Target, a universal stress protein from Paraburkholderia (possibly one domain of it): MFTRILTGIDATPDSVAVLAHAIRLARHQKATLLAVSVLMHVPDTLGLGPGFGDPVRIAQTLKDRAQVALARAQDLFILAGVDGHTLIVEAGDRDVASVLLEEGHRWRADLMVLGNHPRHGIERALLGSTTESCLRAADIPILVVPPDHPASG

Starting design, a minibinder of 66 residues: SDDDEEYYQYVVVFRDKDGEFLDIEVMDEDEKKNYDFDKYDNVQIYVLKIKYDGNDVLPTKLERIK

Backbone model:
Amino acid sequence: MFTRILTGIDATPDSVAVLAHAIRLARHQKATLLAVSVLMHVPDTLGLGPGFGDPVRIAQTLKDRAQVALARAQDLFILAGVDGHTLIVEAGDRDVASVLLEEGHRWRADLMVLGNHPRHGIERALLGSTTESCLRAADIPILVVPPDHPASG
Amino acid sequence: SDDDEEYYQYVVVFRDKDGEFLDIEVMDEDEKKNYDFDKYDNVQIYVLKIKYDGNDVLPTKLERIK
């Protein structure tokens, strides 16, 4: 039986579907749920030329998106009556998978619920395959939620 | 274009007759249109408006519609 479920979230619509699966399981298991949004570091060398994108503005956009993801998670926890919590973690030099695995260990998660859908926009440029990296390194079970609407092809 | 202004996702909460949580589903418009809600007596439906500014999702909130 699972008692402490960790899920990674972002502002995308697919993340809402992943969170719904985690909520359903948490209600069935009477588990506590932690939703983590990872705030990526924006490097000065993101490949943007003069007059194209400001790293400070990009960082603020990522923060705003993380706050949307957390607010939606909190709303869903209330609707479903889940014992749920939210957390933003700044990645620094770490990748998203490392942050999630470290938070899972720190919080003593006994399950991770992750999506497997493509990222968009600036996050695509900053991210590798988070779920694949978690699967390779995790020492707890991982539930992978496929996308409801797979990308073309 | 019309697609970059509004894009909808629906969160559907199913409850028993006493208001206790049974299940939660996420649906797009086609799934919601084709779903048989009449087989359930207690259903709450929320819409999540999803709007993109370029590739970035703009902040929106859940709004109850049923």

The site is a largely helical face of the target, bordered by loops. It mixes nonpolar residues such as P13, V16, A20, L76 and L79 with the arginines R24, R27, R65 and R72. The binder meets it mainly with four strands and their adjoining loops. All structures and outcomes here come from calculation, with no experimental measurement behind them.

Each variant is made from, and compared with, the parent, meaning the best design so far. Mutations are always in the binder.

What happens when Q9F, L48Q and L62F are made together?

Prediction: Computed binding goes down. In the parent, Q9 on strand 1 hydrogen-bonds to the backbone of target P13 and rests against target P13 and V16. Binder L48 and L62 lie against target R72 and L76, respectively. Phenylalanine cannot make glutamine's side-chain hydrogen bond, but the variant has no reliable modelled position, and any of the mutations could be responsible.

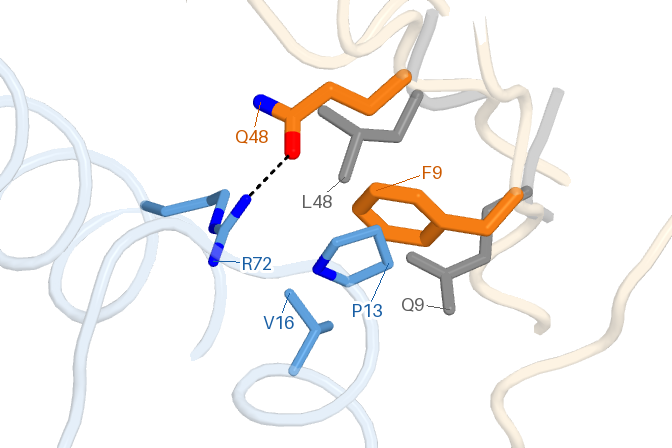
Q9F and L48Q near target P13, V16 and R72, with old side chains in gray, new ones in orange and target residues in blue. Here and below, any dashes link polar atoms that lie close in one sampled model; the discussion ignores those that don't recur across predictions.

How does the loop mutation F21V fare alone?

Prediction: It is expected to give a much weaker binder. The parent's F21 lies against target R27 and A80, and with valine the complex becomes uncertain. A flat aromatic ring suits the face of an arginine, and a short, branched side chain probably cannot cover the same surface.

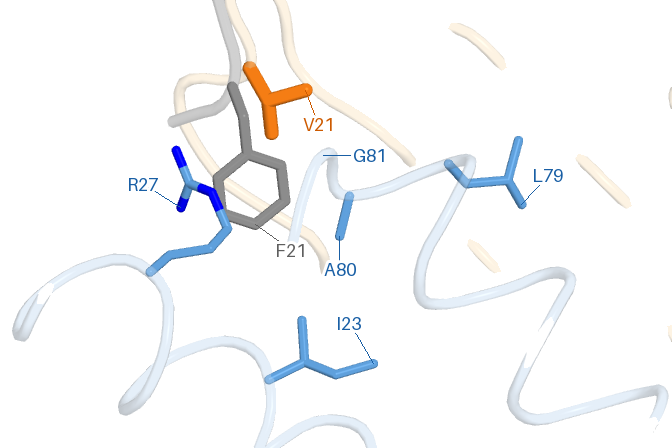
F21V with target I23, R27, L79 and A80.

What does I24D do on strand 2?

Prediction: Predicted affinity decreases sharply. Binder I24 covers target A20 and has a backbone hydrogen bond with target R24. The variant cannot be placed with confidence. Although arginine is nearby, aspartate probably puts a charge where the target offers a nonpolar surface.

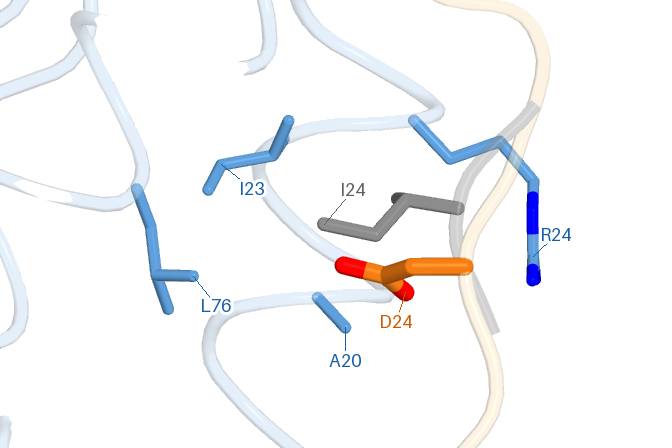
I24D overlaid on the parent complex, with target A20, I23, R24 and L76.

What is the effect of F21M?

Prediction: This mutation is predicted to diminish binding greatly, and no dependable arrangement emerges. Methionine is long and nonpolar but also flexible, so the result suggests that reach alone does not replace a rigid ring against target R27 and A80.

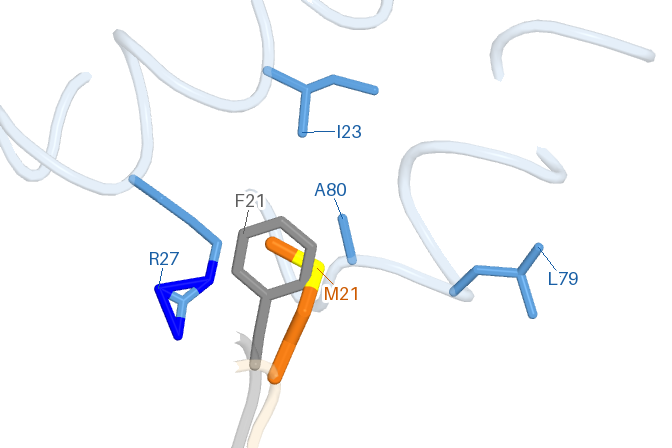
F21M beside target I23, R27, L79 and A80.

What if F21V is combined with E25Q and L48R?

Prediction: Computed binding falls steeply, leaving the geometry unresolved. Besides removing the ring, this variant neutralizes binder E25, which forms a salt bridge with target R24, and puts a positive charge where binder L48 meets target R72. Both changes look unfavorable, but F21V alone already causes a large predicted loss.

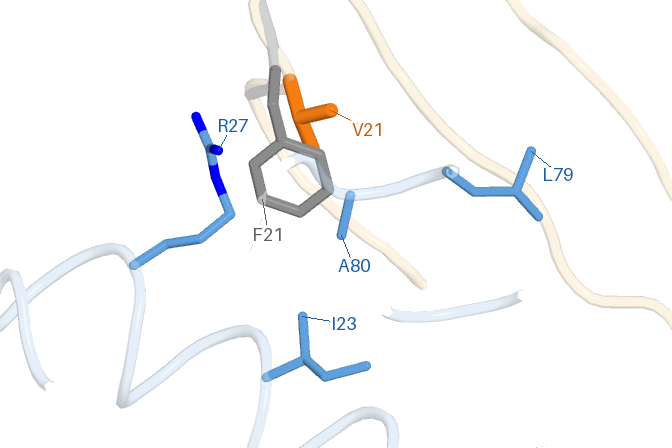
F21V from this variant, with target I23, R27, L79 and A80.

How do R15I, F21I and V57R act together?

Prediction: The variant is expected to bind far more weakly, and its placement is unclear. Isoleucine cannot reproduce the hydrogen bond from binder R15 to the backbone of target L79. Binder V57 only grazes target A11 and R65. Loss of the F21 ring is a plausible cause, though it is not isolated here.

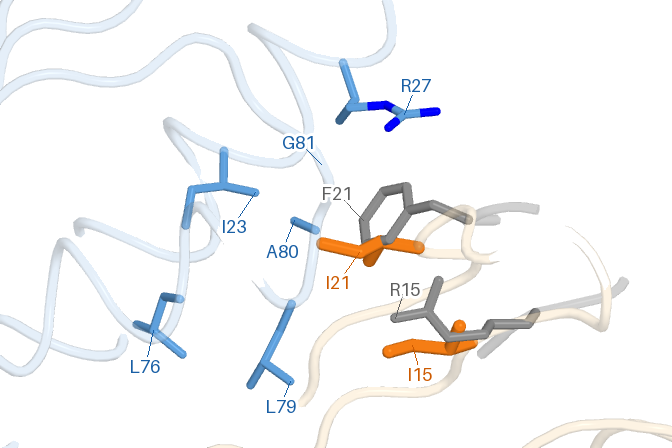
F21I and R15I overlaid on the parent complex, near target I23, R27, L79 and A80.

What follows from R15F, F21A and D23E?

Prediction: Predicted affinity drops a long way, with no trustworthy complex to inspect. Binder position 15 loses its hydrogen-bonding side chain, and position 21 shrinks to a methyl group. D23E lengthens the acid that pairs with target R24. A new ring at binder position 15 does not rescue this combination.

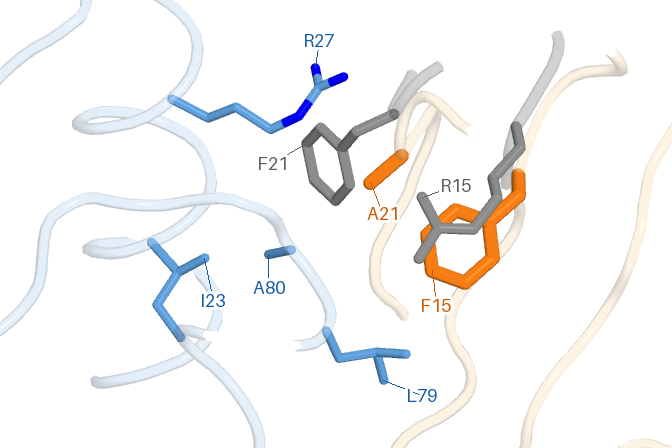
F21A and R15F with target I23, R27, L79 and A80.

How does the binder respond to V11I, Y46W and L62F?

Prediction: Together they are predicted to diminish binding. Binder I11 still touches target L76, and binder W46 still touches target L79, as their predecessors do. Binder position 62 leaves target L76 for D75 and L79. All the new side chains are larger, so crowding is possible, but the contacts give no clear explanation.

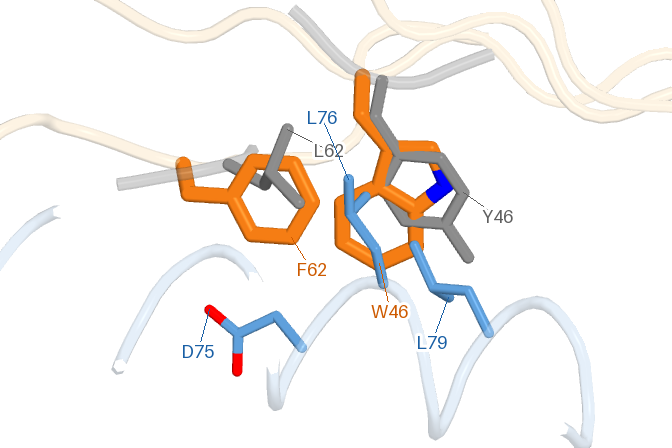
L62F and Y46W beside target D75, L76 and L79.

What comes of D23Y, E31W and Y46V?

Prediction: Computed binding goes down markedly, and the model finds no convincing fit. The mutations remove binder D23's salt bridge with target R24 and shorten the side chain that meets target L79. They also add bulk to binder helix 1, where E31 only brushes target H149. Their separate effects are unknown.

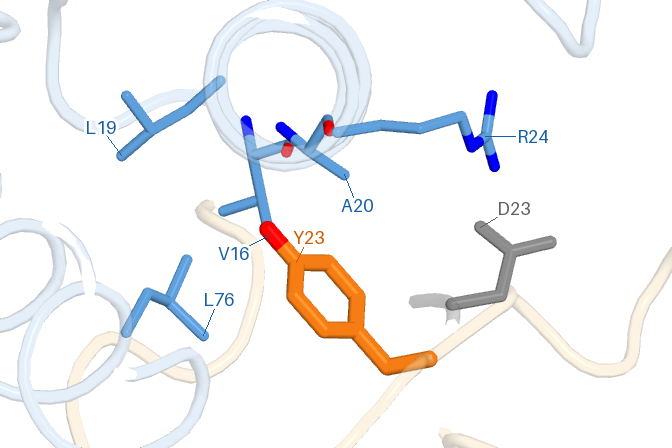
D23Y overlaid on the parent complex, with target V16, A20 and R24.

What does V26Y change on strand 2?

Prediction: Predicted affinity decreases. Binder V26 sits against target V16 and A17, whereas tyrosine keeps only A17. Elsewhere, binder Q9 loses its hydrogen bond and packing with target P13, and binder L48 parts from target R72. The large ring probably nudges the sheet away from its close fit.

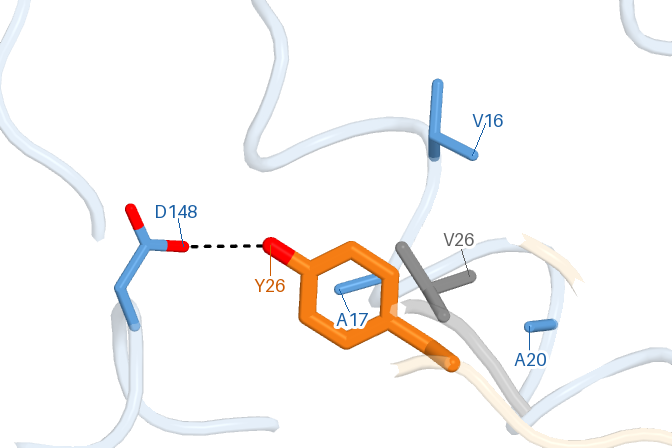
V26Y with target V16, A17, A20 and D148.

Where does F21L leave the design?

Prediction: A far weaker binder is expected, with no settled position on the target. Like valine and methionine, leucine is nonpolar yet does not stand in for phenylalanine. This supports the inference that the patch at target R27 and A80 favors the ring's breadth and flatness.

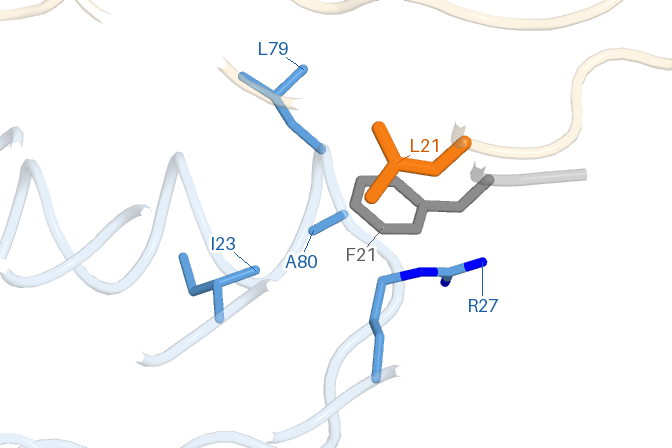
F21L near target I23, R27, L79 and A80.

What is the result of Y52D on strand 3?

Prediction: Computed binding is essentially unchanged, and the parent is kept. Binder Y52 makes only glancing contact with target P13, and aspartate makes no consistent contact. This ring seems to contribute little at the interface.

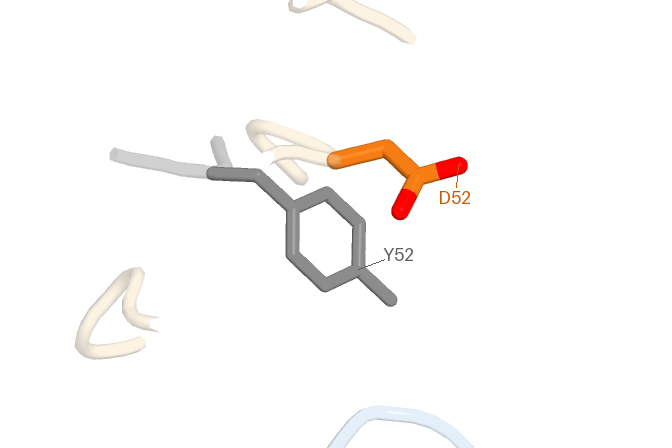
Y52D, with the parent overlaid on the variant and no target residue close enough to draw.

What happens with F21K, E25Q and I50Y?

Prediction: The set is predicted to diminish binding severely and yields no credible complex. Lysine replaces the ring with a positive charge near target R27. Binder position 25 loses the charge that pairs with target R24, and binder I50, which rests on target P13, becomes bulkier. Repulsion may contribute, although uncharged replacements of binder F21 also fare poorly.

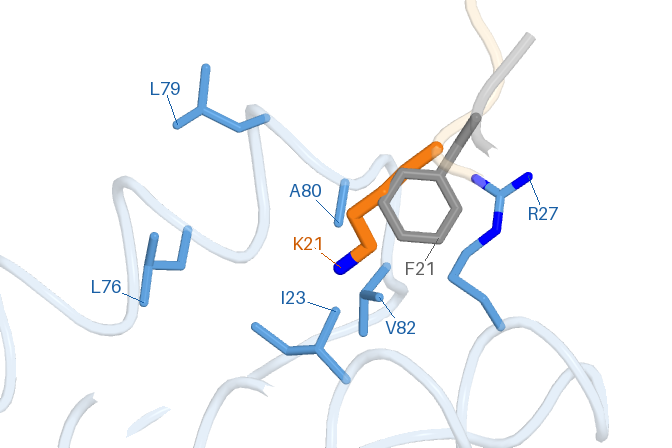
F21K overlaid on the parent complex, with target I23, R27, L79 and A80.

How does P59A affect the design at strand 4?

Prediction: Computed binding goes up greatly, and this variant becomes the parent. Binder P59 rests on target V68. Alanine instead packs against target P13, forms a backbone-to-backbone hydrogen bond with target A11 and uses its backbone to hydrogen-bond with target R72. Nearby, binder D53 gains a salt bridge with target R65, binder L58 settles against that arginine, and binder T60 gains a backbone hydrogen bond with target R72.

Proline has no backbone NH and restricts the chain's shape. Replacing it probably lets the strand lie along the target loop and pair with it.

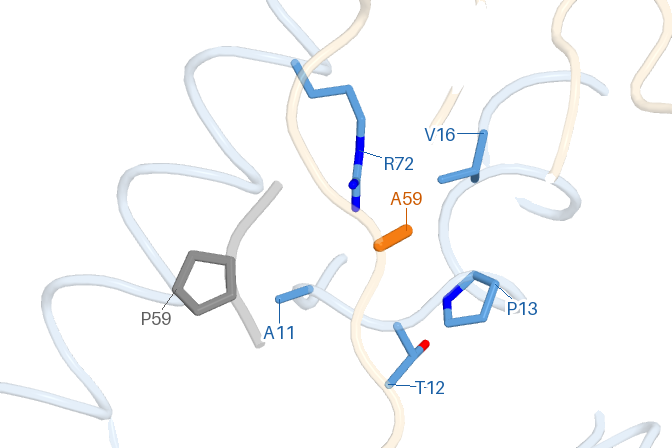
P59A, with the earlier binder overlaid on the variant, near target A11, P13 and R72.

With A59 in place, what do D23Y, V57F and L58I do?

Prediction: Predicted affinity stays about level, so they are not carried forward. Binder Y23 trades the salt bridge for packing on target R24. Binder F57 keeps valine's contact with target P13, and binder I58 keeps leucine's with target A11 and R65. Binder A59 gains packing on target R72, while binder L62 moves from target L76 to D75 and binder Q9 lets go of target P13. Gains and losses may cancel, and the acid at binder position 23 appears dispensable in this setting.

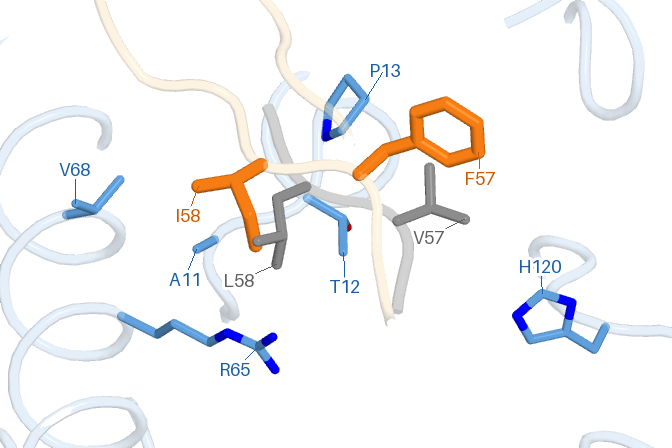
L58I and V57F with target A11, P13, R65 and H120.

How do F21L, D53W and L62F fare on this parent?

Prediction: The variant is expected to be a much weaker binder, and its orientation is uncertain. D53W removes a salt bridge with target R65, and L62F enlarges a side chain lying against target R72 and L76. F21L is costly alone in the starting design and may well remain so here.

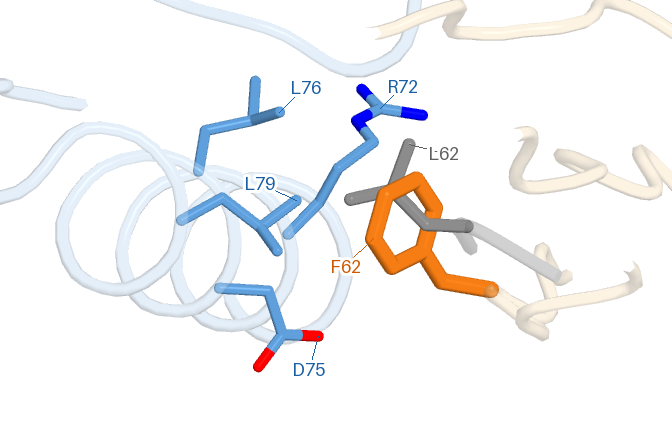
L62F near target R72, D75, L76 and L79.

What about R15M, F21I and D23S?

Prediction: Predicted affinity decreases substantially, with no well-defined complex. These mutations remove the side chain that hydrogen-bonds to target L79, the ring against target R27 and A80, and an acid paired with target R24. The outcome matches the other replacements of binder F21 without singling out a cause.

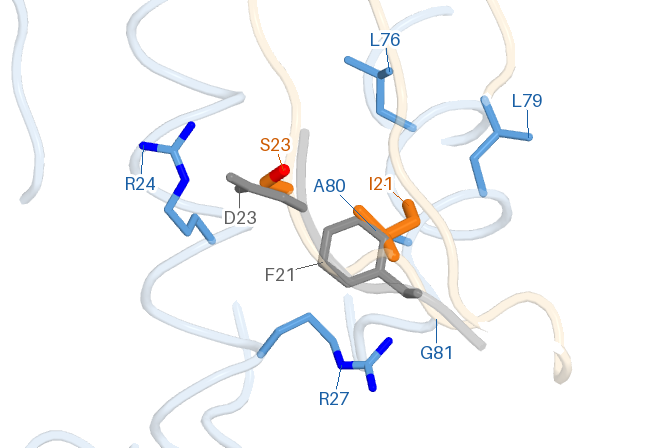
F21I and D23S overlaid on the parent complex, with target R24, R27, L79 and A80.

What do L48I, N55D and L58F produce?

Prediction: They are predicted to boost binding, and all are carried into a new parent. Binder N55, in a loop, has no lasting target contact. Aspartate there forms a salt bridge with target R124, packs against target G121 and hydrogen-bonds to its backbone, including a backbone-to-backbone bond. Binder I48 keeps leucine's contact with target V16 and adds R72, while binder F58 retains target A11 and R65.

In exchange, binder D53 loses its salt bridge with target R65, and binder D56 no longer packs on that arginine. The new loop contacts are an appealing explanation, but no variant tests N55D alone.

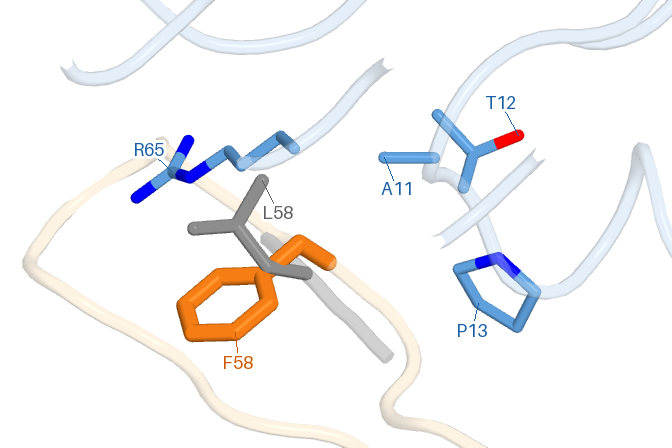
L58F with target A11, T12, P13 and R65.

What is the effect of D23E, V26G and K61R?

Prediction: Computed binding goes down sharply, and the binder has no secure placement. Glycine removes the side chain that meets target V16 and may loosen strand 2. The other mutations preserve charge, at the salt bridge with target R24 and at binder K61, which only skims target V68. V26G is a reasonable suspect, though unproven.

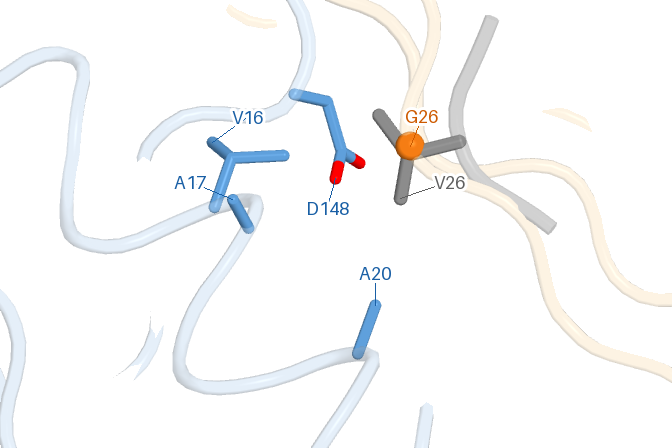
V26G beside target V16, A17, A20 and D148.

The best design overall carries P59A, L48I, N55D and L58F. It has a confidently modelled interface and is predicted to bind far better than the start.

Final design: SDDDEEYYQYVVVFRDKDGEFLDIEVMDEDEKKNYDFDKYDNVQIYVIKIKYDGDDVFATKLERIK

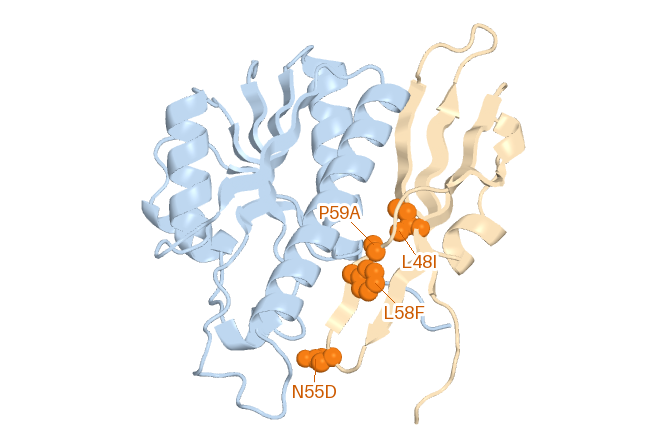
The whole final complex, with the target in pale blue, the binder in pale orange and side chains that differ from the start as orange spheres.

For this target, the predictions favor phenylalanine at binder position 21, against target R27 and A80, although no other aromatic is tried there. They favor a nonpolar residue at binder position 24 and a compact one, such as valine, at 26 beside target V16. At binder position 59 they favor alanine, whose backbone can pair with target A11.

With less direct evidence, they favor binder D55 toward target G121 and R124, and nonpolar binder I48 and F58 against target V16, R72, A11 and R65. The best design also keeps hydrogen bonds from binder Q9 and R15 to the target backbone, and salt bridges from binder D23 and D56 to target R24 and R65.

The binder changes to avoid, by these predictions, are loss of the ring at 21, aspartate at 24, tyrosine at 26 and proline at 59. Glycine at 26 and phenylalanine at 62 also warrant caution, though they appear only in combination with other mutations.